# Side-chain swaps in a minibinder against a DUF3124 protein

The target was a DUF3124 domain-containing protein from Algoriphagus: MIGKMITSPQKAIIGVFLLFSLSACSKEGIQVELAEIKNNLVLFAVENHTDQDIYSIEFEITYYSTDKSLLKIDTVAYSKTTDVSGNIFPFVKVGEETTITYSMPQETSSASARVLEFKTE

The starting design was a minibinder of 63 residues: GSSQYYFSEHFQFYADRYFEVYRRIKRRGASAADVRRREEAKAIMRELYRRGESEKPVETFFN

This is the structural model for those sequences.
Amino acid sequence: MIGKMITSPQKAIIGVFLLFSLSACSKEGIQVELAEIKNNLVLFAVENHTDQDIYSIEFEITYYSTDKSLLKIDTVAYSKTTDVSGNIFPFVKVGEETTITYSMPQETSSASARVLEFKTE
Amino acid sequence: GSSQYYFSEHFQFYADRYFEVYRRIKRRGASAADVRRREEAKAIMRELYRRGESEKPVETFFN
């Protein structure tokens, strides 16, 4: 039989923790944020909060005008880099941040990006 | 309407390296190594522009 104390502060704290944990853990573990708009470029900061190096990744970039009108949606992809010696470099190592840069349509006031998919090998 | 500037994937890689250092310098100030990395990336971007891998010269992006 469930008592009157089910709504105790402990349950509320656990509920808040679970929601925060789900929000952090249920995301792809890769965070992408607009860092700056400069000289017709958008600069995104990409943080790898997964437990593995990311070797390929695909983003959807959305550009907005001043009034929040949609200007354009682009799909862009990155893959691993191979040097002349055949060494393979990931897009971003575990626990690290990288910057990605794209030209933007004229009249762009803001932009966002989201991860469509990524591969750890 | 206006179009976006064309960048090759190769040019974009060095633009990414340039702006990563730019952001680090802006947040924390420049070390000598940071200045060298920034200028190396810029020099490569200029060479790639000469080869047609960017529609605009690098100065367009660095004001």

The site lay mostly on the target's β-strands. The binder's first helix rested along target residues Glu97 to Tyr102 and reached across Leu41 and Leu43 to Glu36. Its N-terminal loop lay by target Ser103, and its C-terminal end by target Asn39.

Each trial made one or more swaps in the best design so far, which we will call the reference. All structures and binding outcomes were computational estimates, and none was measured.

## 1. Gln4→Tyr/Gln12→Phe

The first trial, Gln4→Tyr/Gln12→Phe, scored far below the starting design. Tyr4 kept a hydrogen bond to target Asp74 but lost those to Lys72 and the Ser103 backbone. Phe12 packed more widely than glutamine but gave up its bond to the backbone of target Thr101. Extra packing may have been poor compensation for these polar contacts, though neither swap was tested alone.

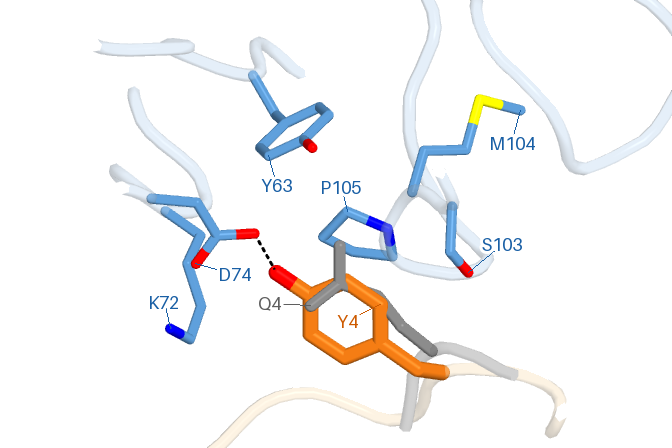
Gln4→Tyr, with the old side chain gray, the new one orange, and target residues including Lys72, Asp74 and Ser103 blue. In every panel, a dashed line is a polar contact in that particular model; the text counts only contacts that most of the models share.

## 2. Phe7→Trp/Phe62→Tyr

Phe7→Trp/Phe62→Tyr gave a predicted gain and became the reference. Phe7 had rested against target Leu41 and Ser103, whereas Trp7 only grazed that patch. Binder position 62 stayed at the fringe of target Lys38 and Asn39. Elsewhere, binder Ser3 gained a hydrogen bond to the target's Gln106 backbone, while binder Tyr5 lost one to target Asn40. These contacts offered no clear explanation.

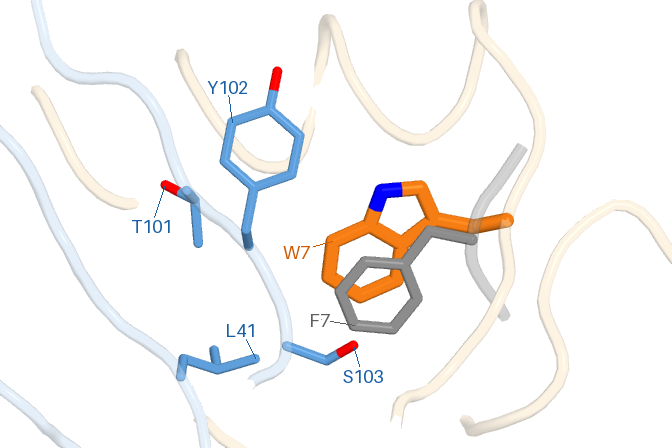
Phe7→Trp beside target Leu41, Thr101, Tyr102 and Ser103.

## 3. Asp16→Glu

Next came Asp16→Glu, and with it a large predicted loss. From the first helix, Asp16 had hydrogen-bonded to target Tyr78 and to both the side chain and backbone of Thr101. The variant could not be placed reliably on the target. Glutamate keeps the charge but adds a methylene, so length may have been the difficulty in this setting.

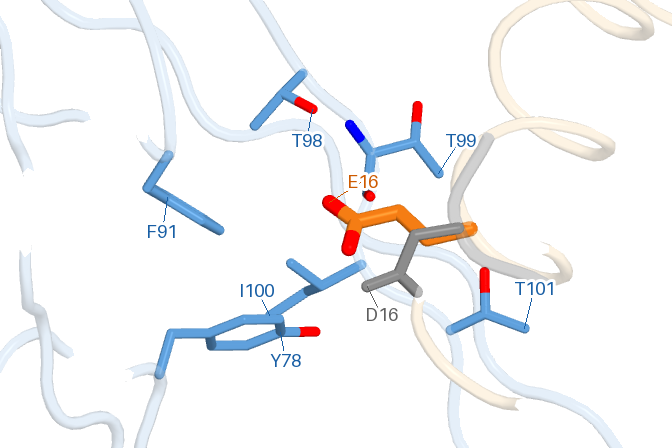
Asp16→Glu laid onto the reference pose, near target Tyr78, Thr99, Ile100 and Thr101.

## 4. Tyr22→Arg

With Tyr22→Arg, the design scored far below the reference. This first-helix tyrosine had hydrogen-bonded to target Glu36 while lying against Lys38 and Leu43. Arginine could in principle pair with that glutamate, but no dependable pose emerged. Perhaps it replaced the ring poorly, or its charge was unwelcome beside the lysine.

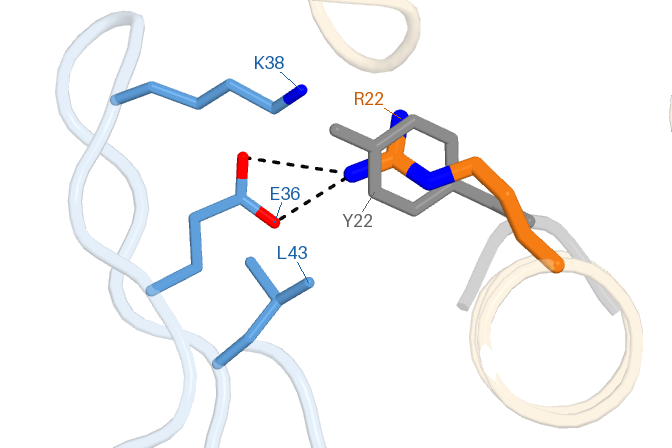
Tyr22→Arg with target Glu36, Lys38 and Leu43.

## 5. Asp16→Leu/Arg23→Ile

The pair Asp16→Leu/Arg23→Ile brought a large predicted loss. Leucine could not supply the aspartate's hydrogen bonds to target Tyr78 and Thr101. Nor could isoleucine replace the arginine's salt bridge to target Glu97 or its bond to Thr99. The pose became uncertain, suggesting that at least one of these positions needed its polar group.

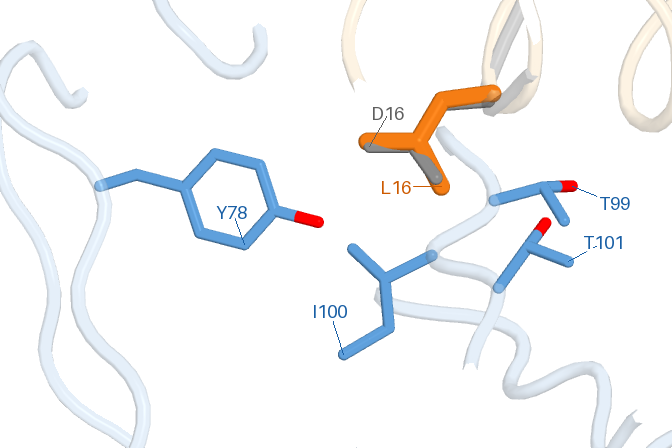
Asp16→Leu overlaid on the reference pose, by target Tyr78, Thr99, Ile100 and Thr101.

## 6. Ser3→Tyr/Glu20→Arg

Ser3→Tyr/Glu20→Arg scored far below the reference. In the binder's loop, Tyr3 lost the serine's hydrogen bond to the backbone of target Gln106. Arg20 settled against target Thr98, which glutamate had only brushed, but binder Arg17 lost its bond to that threonine, and binder Asp16 lost one to target Thr101. The new arginine may have disturbed its helical neighbours, though either swap could have been responsible.

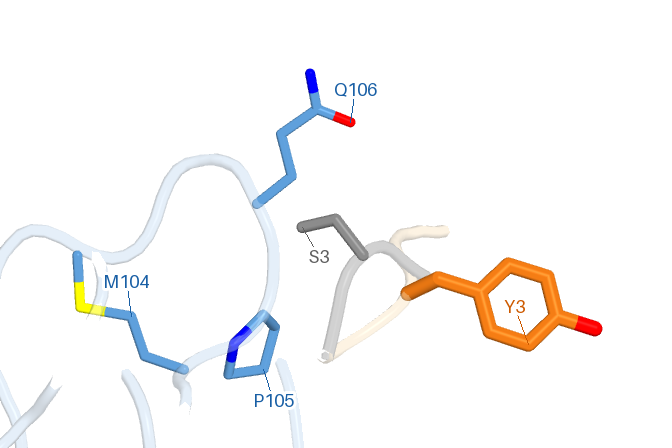
Ser3→Tyr next to target Met104, Pro105 and Gln106.

## 7. Tyr14→Met/Tyr22→Phe

For Tyr14→Met/Tyr22→Phe, the predicted loss was large. No convincing complex was modelled. Phe22 kept a ring but lacked the hydroxyl that had bonded to target Glu36. It is tempting to blame that hydroxyl, but binder Tyr14, although it had no consistent target contact, might have supported the binder's own fold.

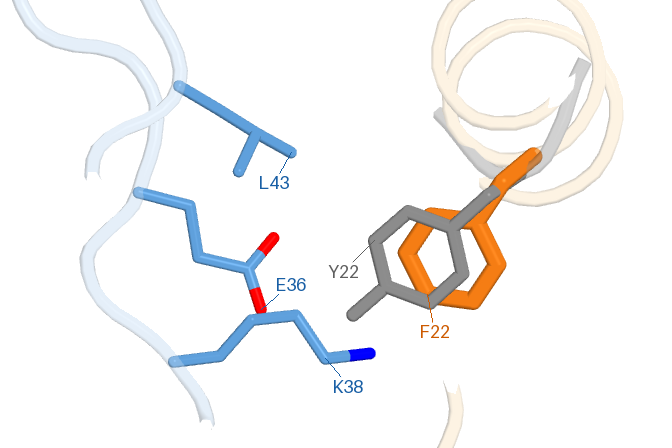
Tyr22→Phe among target Glu36, Lys38 and Leu43.

## 8. Asp16→Glu/Glu20→Asp

Asp16→Glu/Glu20→Asp scored above the reference, and both swaps were carried forward. Where Glu20 had made only glancing contact, Asp20 hydrogen-bonded to the side chain and backbone of target Thr99. Glu16 kept bonds to target Tyr78 and the Thr101 backbone, and now also packed against that tyrosine.

Recall that Asp16→Glu alone had scored far lower in trial 3. The only difference here was the shorter acid one helical turn away, so the lengths of the two side chains appeared to matter together.

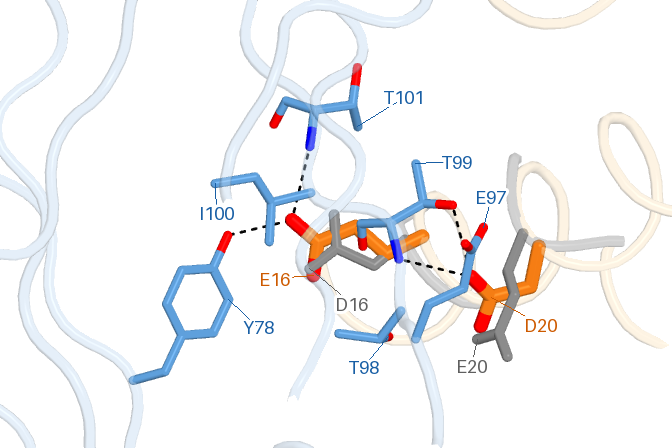
Asp16→Glu/Glu20→Asp facing target Tyr78 and the stretch from Glu97 to Thr101.

## 9. Tyr62→Phe

Tyr62→Phe, which restored the starting residue in the third helix, yielded a predicted gain and became the reference. Either ring only skimmed target Lys38, so local contacts did not explain the result. The pose shifted, however: binder Tyr6 met target Ser103 and binder Thr60 met target Leu41, while the binder's Ser3 and Gln4 lost hydrogen bonds. The benefit may have been indirect.

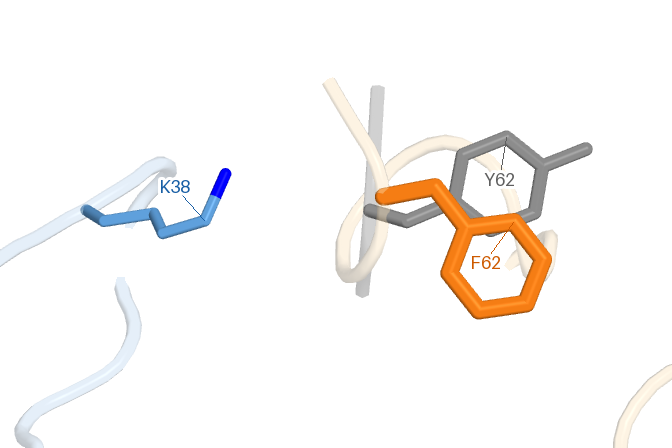
Tyr62→Phe near target Lys38.

## 10. Arg27→Leu/Glu59→Gln

After Arg27→Leu/Glu59→Gln, the design fell far below the reference. Its placement was unreliable. Arg27 had formed a salt bridge with target Glu97, which leucine cannot do, while binder Glu59 had scarcely reached target Asn39. The missing salt bridge seemed the likelier cause, but the swaps were not separated.

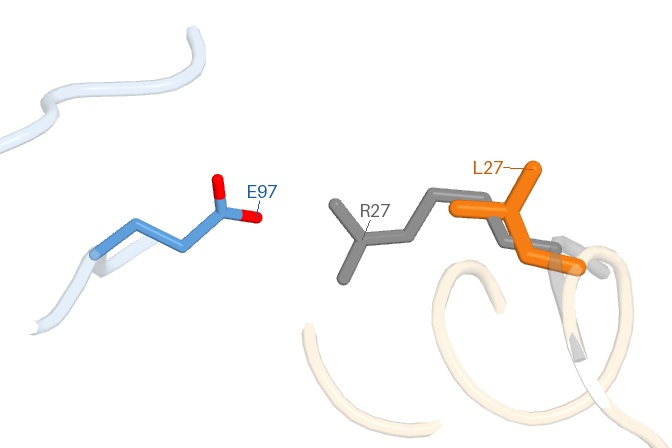
Arg27→Leu superimposed on the reference pose, with target Glu97.

## 11. Asp20→Asn/Arg27→Pro

Asp20→Asn/Arg27→Pro produced a large predicted loss. Asparagine removed the charge from the group bonded to target Thr99, and proline removed a partner of target Glu97. Lacking a backbone amide hydrogen, proline could also have distorted the first helix. Without a trustworthy pose, these remained possibilities.

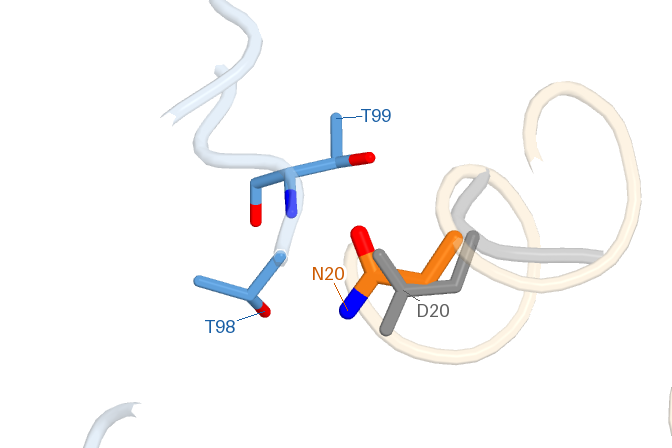
Asp20→Asn laid onto the reference pose, beside target Thr98 and Thr99.

## 12. Phe61→His

The single swap Phe61→His scored far below the reference. From the third helix, Phe61 had leaned on target Leu41. Histidine is smaller and more polar, and probably made a poorer cover for that leucine, although the predicted complex was too uncertain to show its contacts.

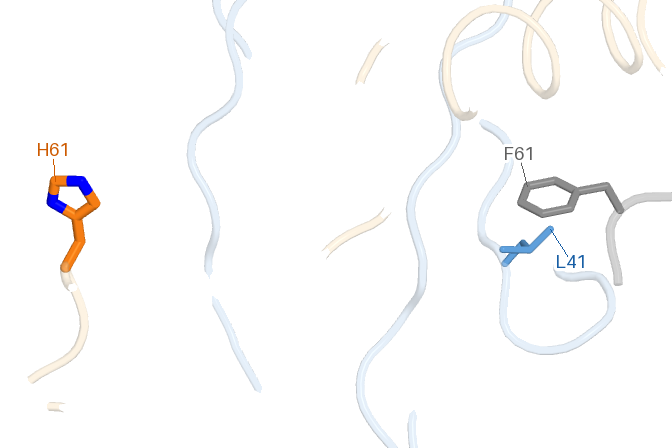
Phe61→His overlaid on the reference pose, next to target Leu41.

## 13. Arg23→Gln

Arg23→Gln led to a large predicted loss. The arginine had packed against target Ala35, formed a salt bridge with Glu97 and hydrogen-bonded to Thr99. Glutamine can still donate hydrogen bonds, but it is shorter and neutral, and the variant found no well-defined pose. Polarity alone was apparently insufficient here.

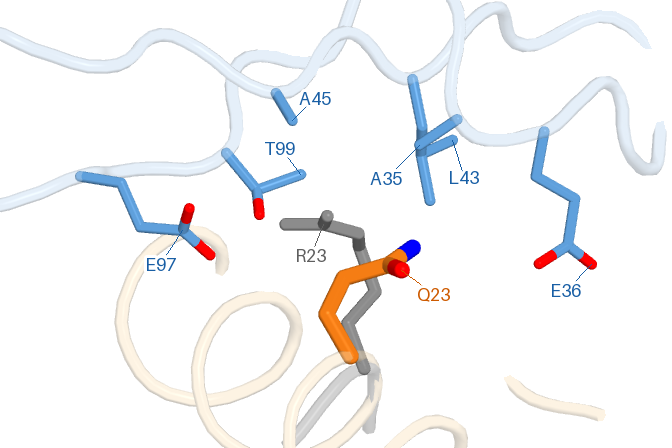
Arg23→Gln with target residues including Ala35, Glu97 and Thr99.

## 14. Phe19→Val

Phe19→Val put the design far below the reference. In the middle of the interface, the ring had spanned target Lys38, Leu41, Leu43, Thr99 and Thr101. Valine no longer reached Lys38 or Leu41, and the pose shifted. A small hydrophobic side chain seemed unable to cover this patch, and valine's β-branching is also less suited to a helix.

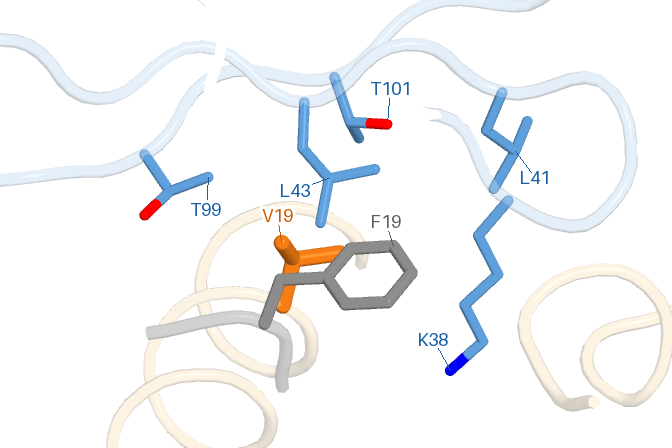
Phe19→Val amid target Lys38, Leu41, Leu43, Thr99 and Thr101.

## 15. Phe19→Gly/Arg23→Tyr

The combination Phe19→Gly/Arg23→Tyr gave a large predicted loss. The binder could not be positioned with confidence. Glycine left no side chain to cover target Leu41 and Leu43, and tyrosine offered no positive charge to target Glu97. Given the single swaps at these positions, either change might have sufficed.

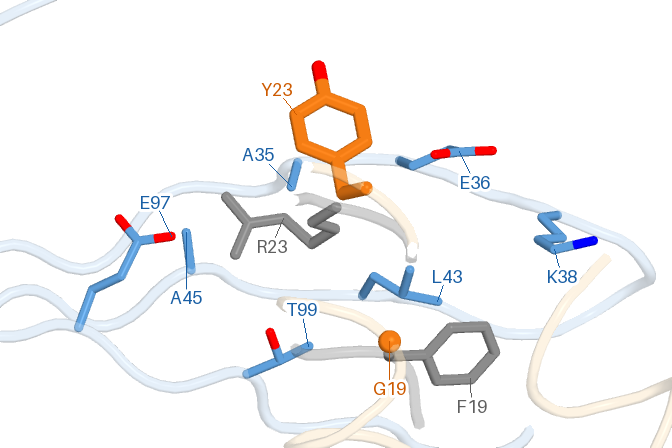
Phe19→Gly/Arg23→Tyr superimposed on the reference pose, near target Ala35, Lys38, Leu43, Glu97 and Thr99.

## 16. Arg23→Trp/Phe62→Trp

Arg23→Trp/Phe62→Trp scored far below the reference. Its pose was left in doubt. Like isoleucine, glutamine and tyrosine before it, tryptophan at binder position 23 could not form a salt bridge with target Glu97. Extra bulk at binder position 62, previously in slight contact with target Lys38, may also have contributed.

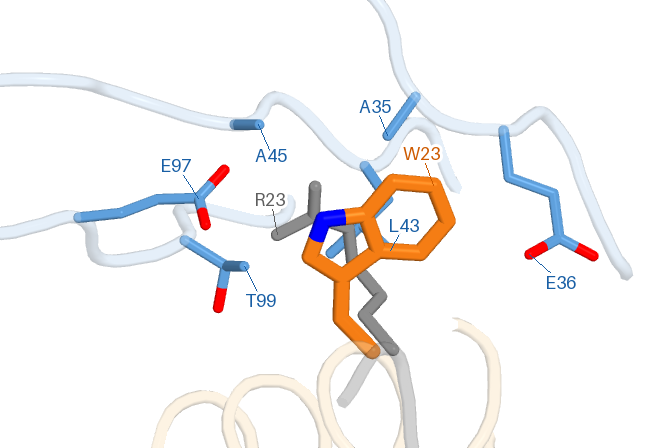
Arg23→Trp beside target Ala35, Leu43, Glu97 and Thr99.

## 17. Arg17→Gly/Asp20→Asn

With Arg17→Gly/Asp20→Asn came a large predicted loss. Gly17 gave up the arginine's hydrogen bond to target Thr98, while Asn20 bonded to that threonine and kept the bonds to target Thr99. The pose moved, and binder Glu16 lost its hold on the backbone of target Thr101. Glycine may have loosened the helix, or the aspartate's charge may have mattered.

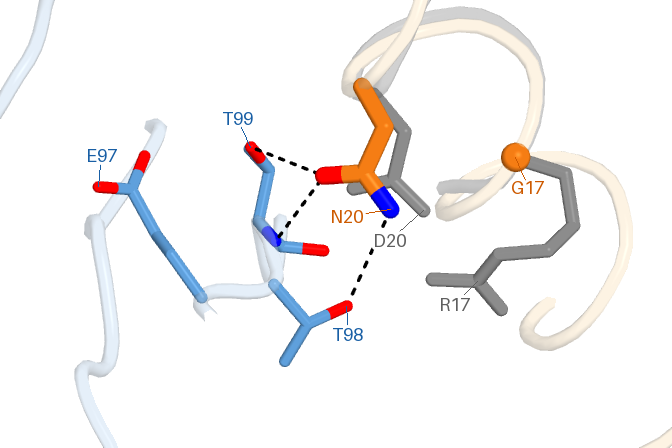
Arg17→Gly/Asp20→Asn opposite target Glu97, Thr98 and Thr99.

## 18. Glu16→Asp

Glu16→Asp, now with Asp20 in place, scored below the reference and was not kept. Asp16 regained a hydrogen bond to the side chain of target Thr101 but no longer packed against Tyr78. As the pose shifted, binder Trp7 lost its packing against target Tyr102 and Ser103. Beside the binder's Asp20, glutamate's reach appeared to be worth more than the extra bond.

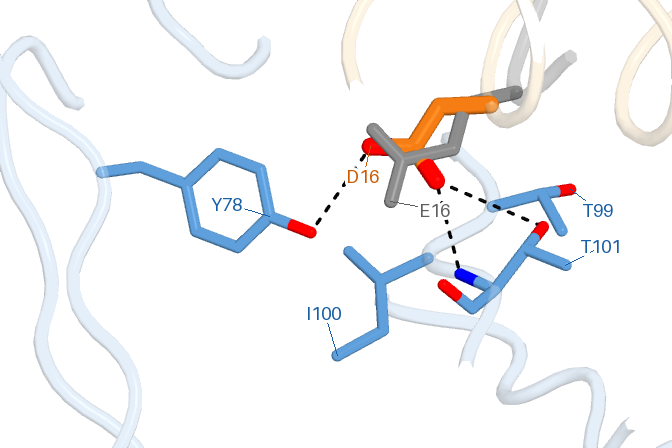
Glu16→Asp with target Tyr78, Thr99, Ile100 and Thr101.

## The resulting design and what this target wants

The best design came from trial 9 and scored far above the start. It carried Phe7→Trp/Asp16→Glu/Glu20→Asp, with position 62 back at phenylalanine.

Its sequence was: GSSQYYWSEHFQFYAERYFDVYRRIKRRGASAADVRRREEAKAIMRELYRRGESEKPVETFFN

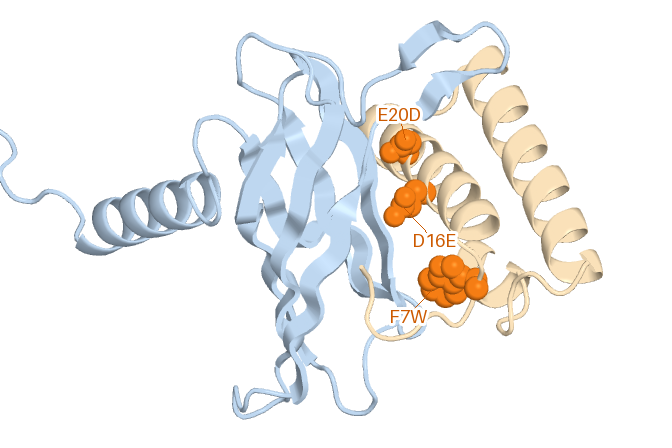
The whole final complex, with the target pale blue, the binder pale orange, and side chains that differ from the start as orange spheres.

So what did the predictions favor? The binder's first helix carried most of the interface, with a large hydrophobic ring, Phe19, over target Leu41 and Leu43. Binder Tyr22 added packing and a hydroxyl for target Glu36, and Phe61 covered target Leu41 from the third helix. Binder Trp7 ended up against target Leu41, Tyr102 and Ser103, though its own contribution was never isolated.

Along the target strand from Thr98 to Thr101, the predictions favored hydrogen-bonding side chains at binder positions 12, 16, 17 and 20. The acids were best chosen as a pair: a longer Glu16 reaching target Tyr78 and the Thr101 backbone, and a shorter Asp20 meeting target Thr99. Farther along, positive charge was favored, with binder Arg23 and Arg27 paired with target Glu97, and the evidence was firmest for Arg23. Binder Lys26 paired with target Glu36 but was never varied.

The predictions argued against shrinking binder Phe19, putting arginine at 22 or histidine at 61, removing the charge at 23, and placing glutamate at both 16 and 20. On the less direct evidence of paired swaps, they also disfavored glycine or proline in the first helix, and trading its polar contacts for hydrophobic bulk.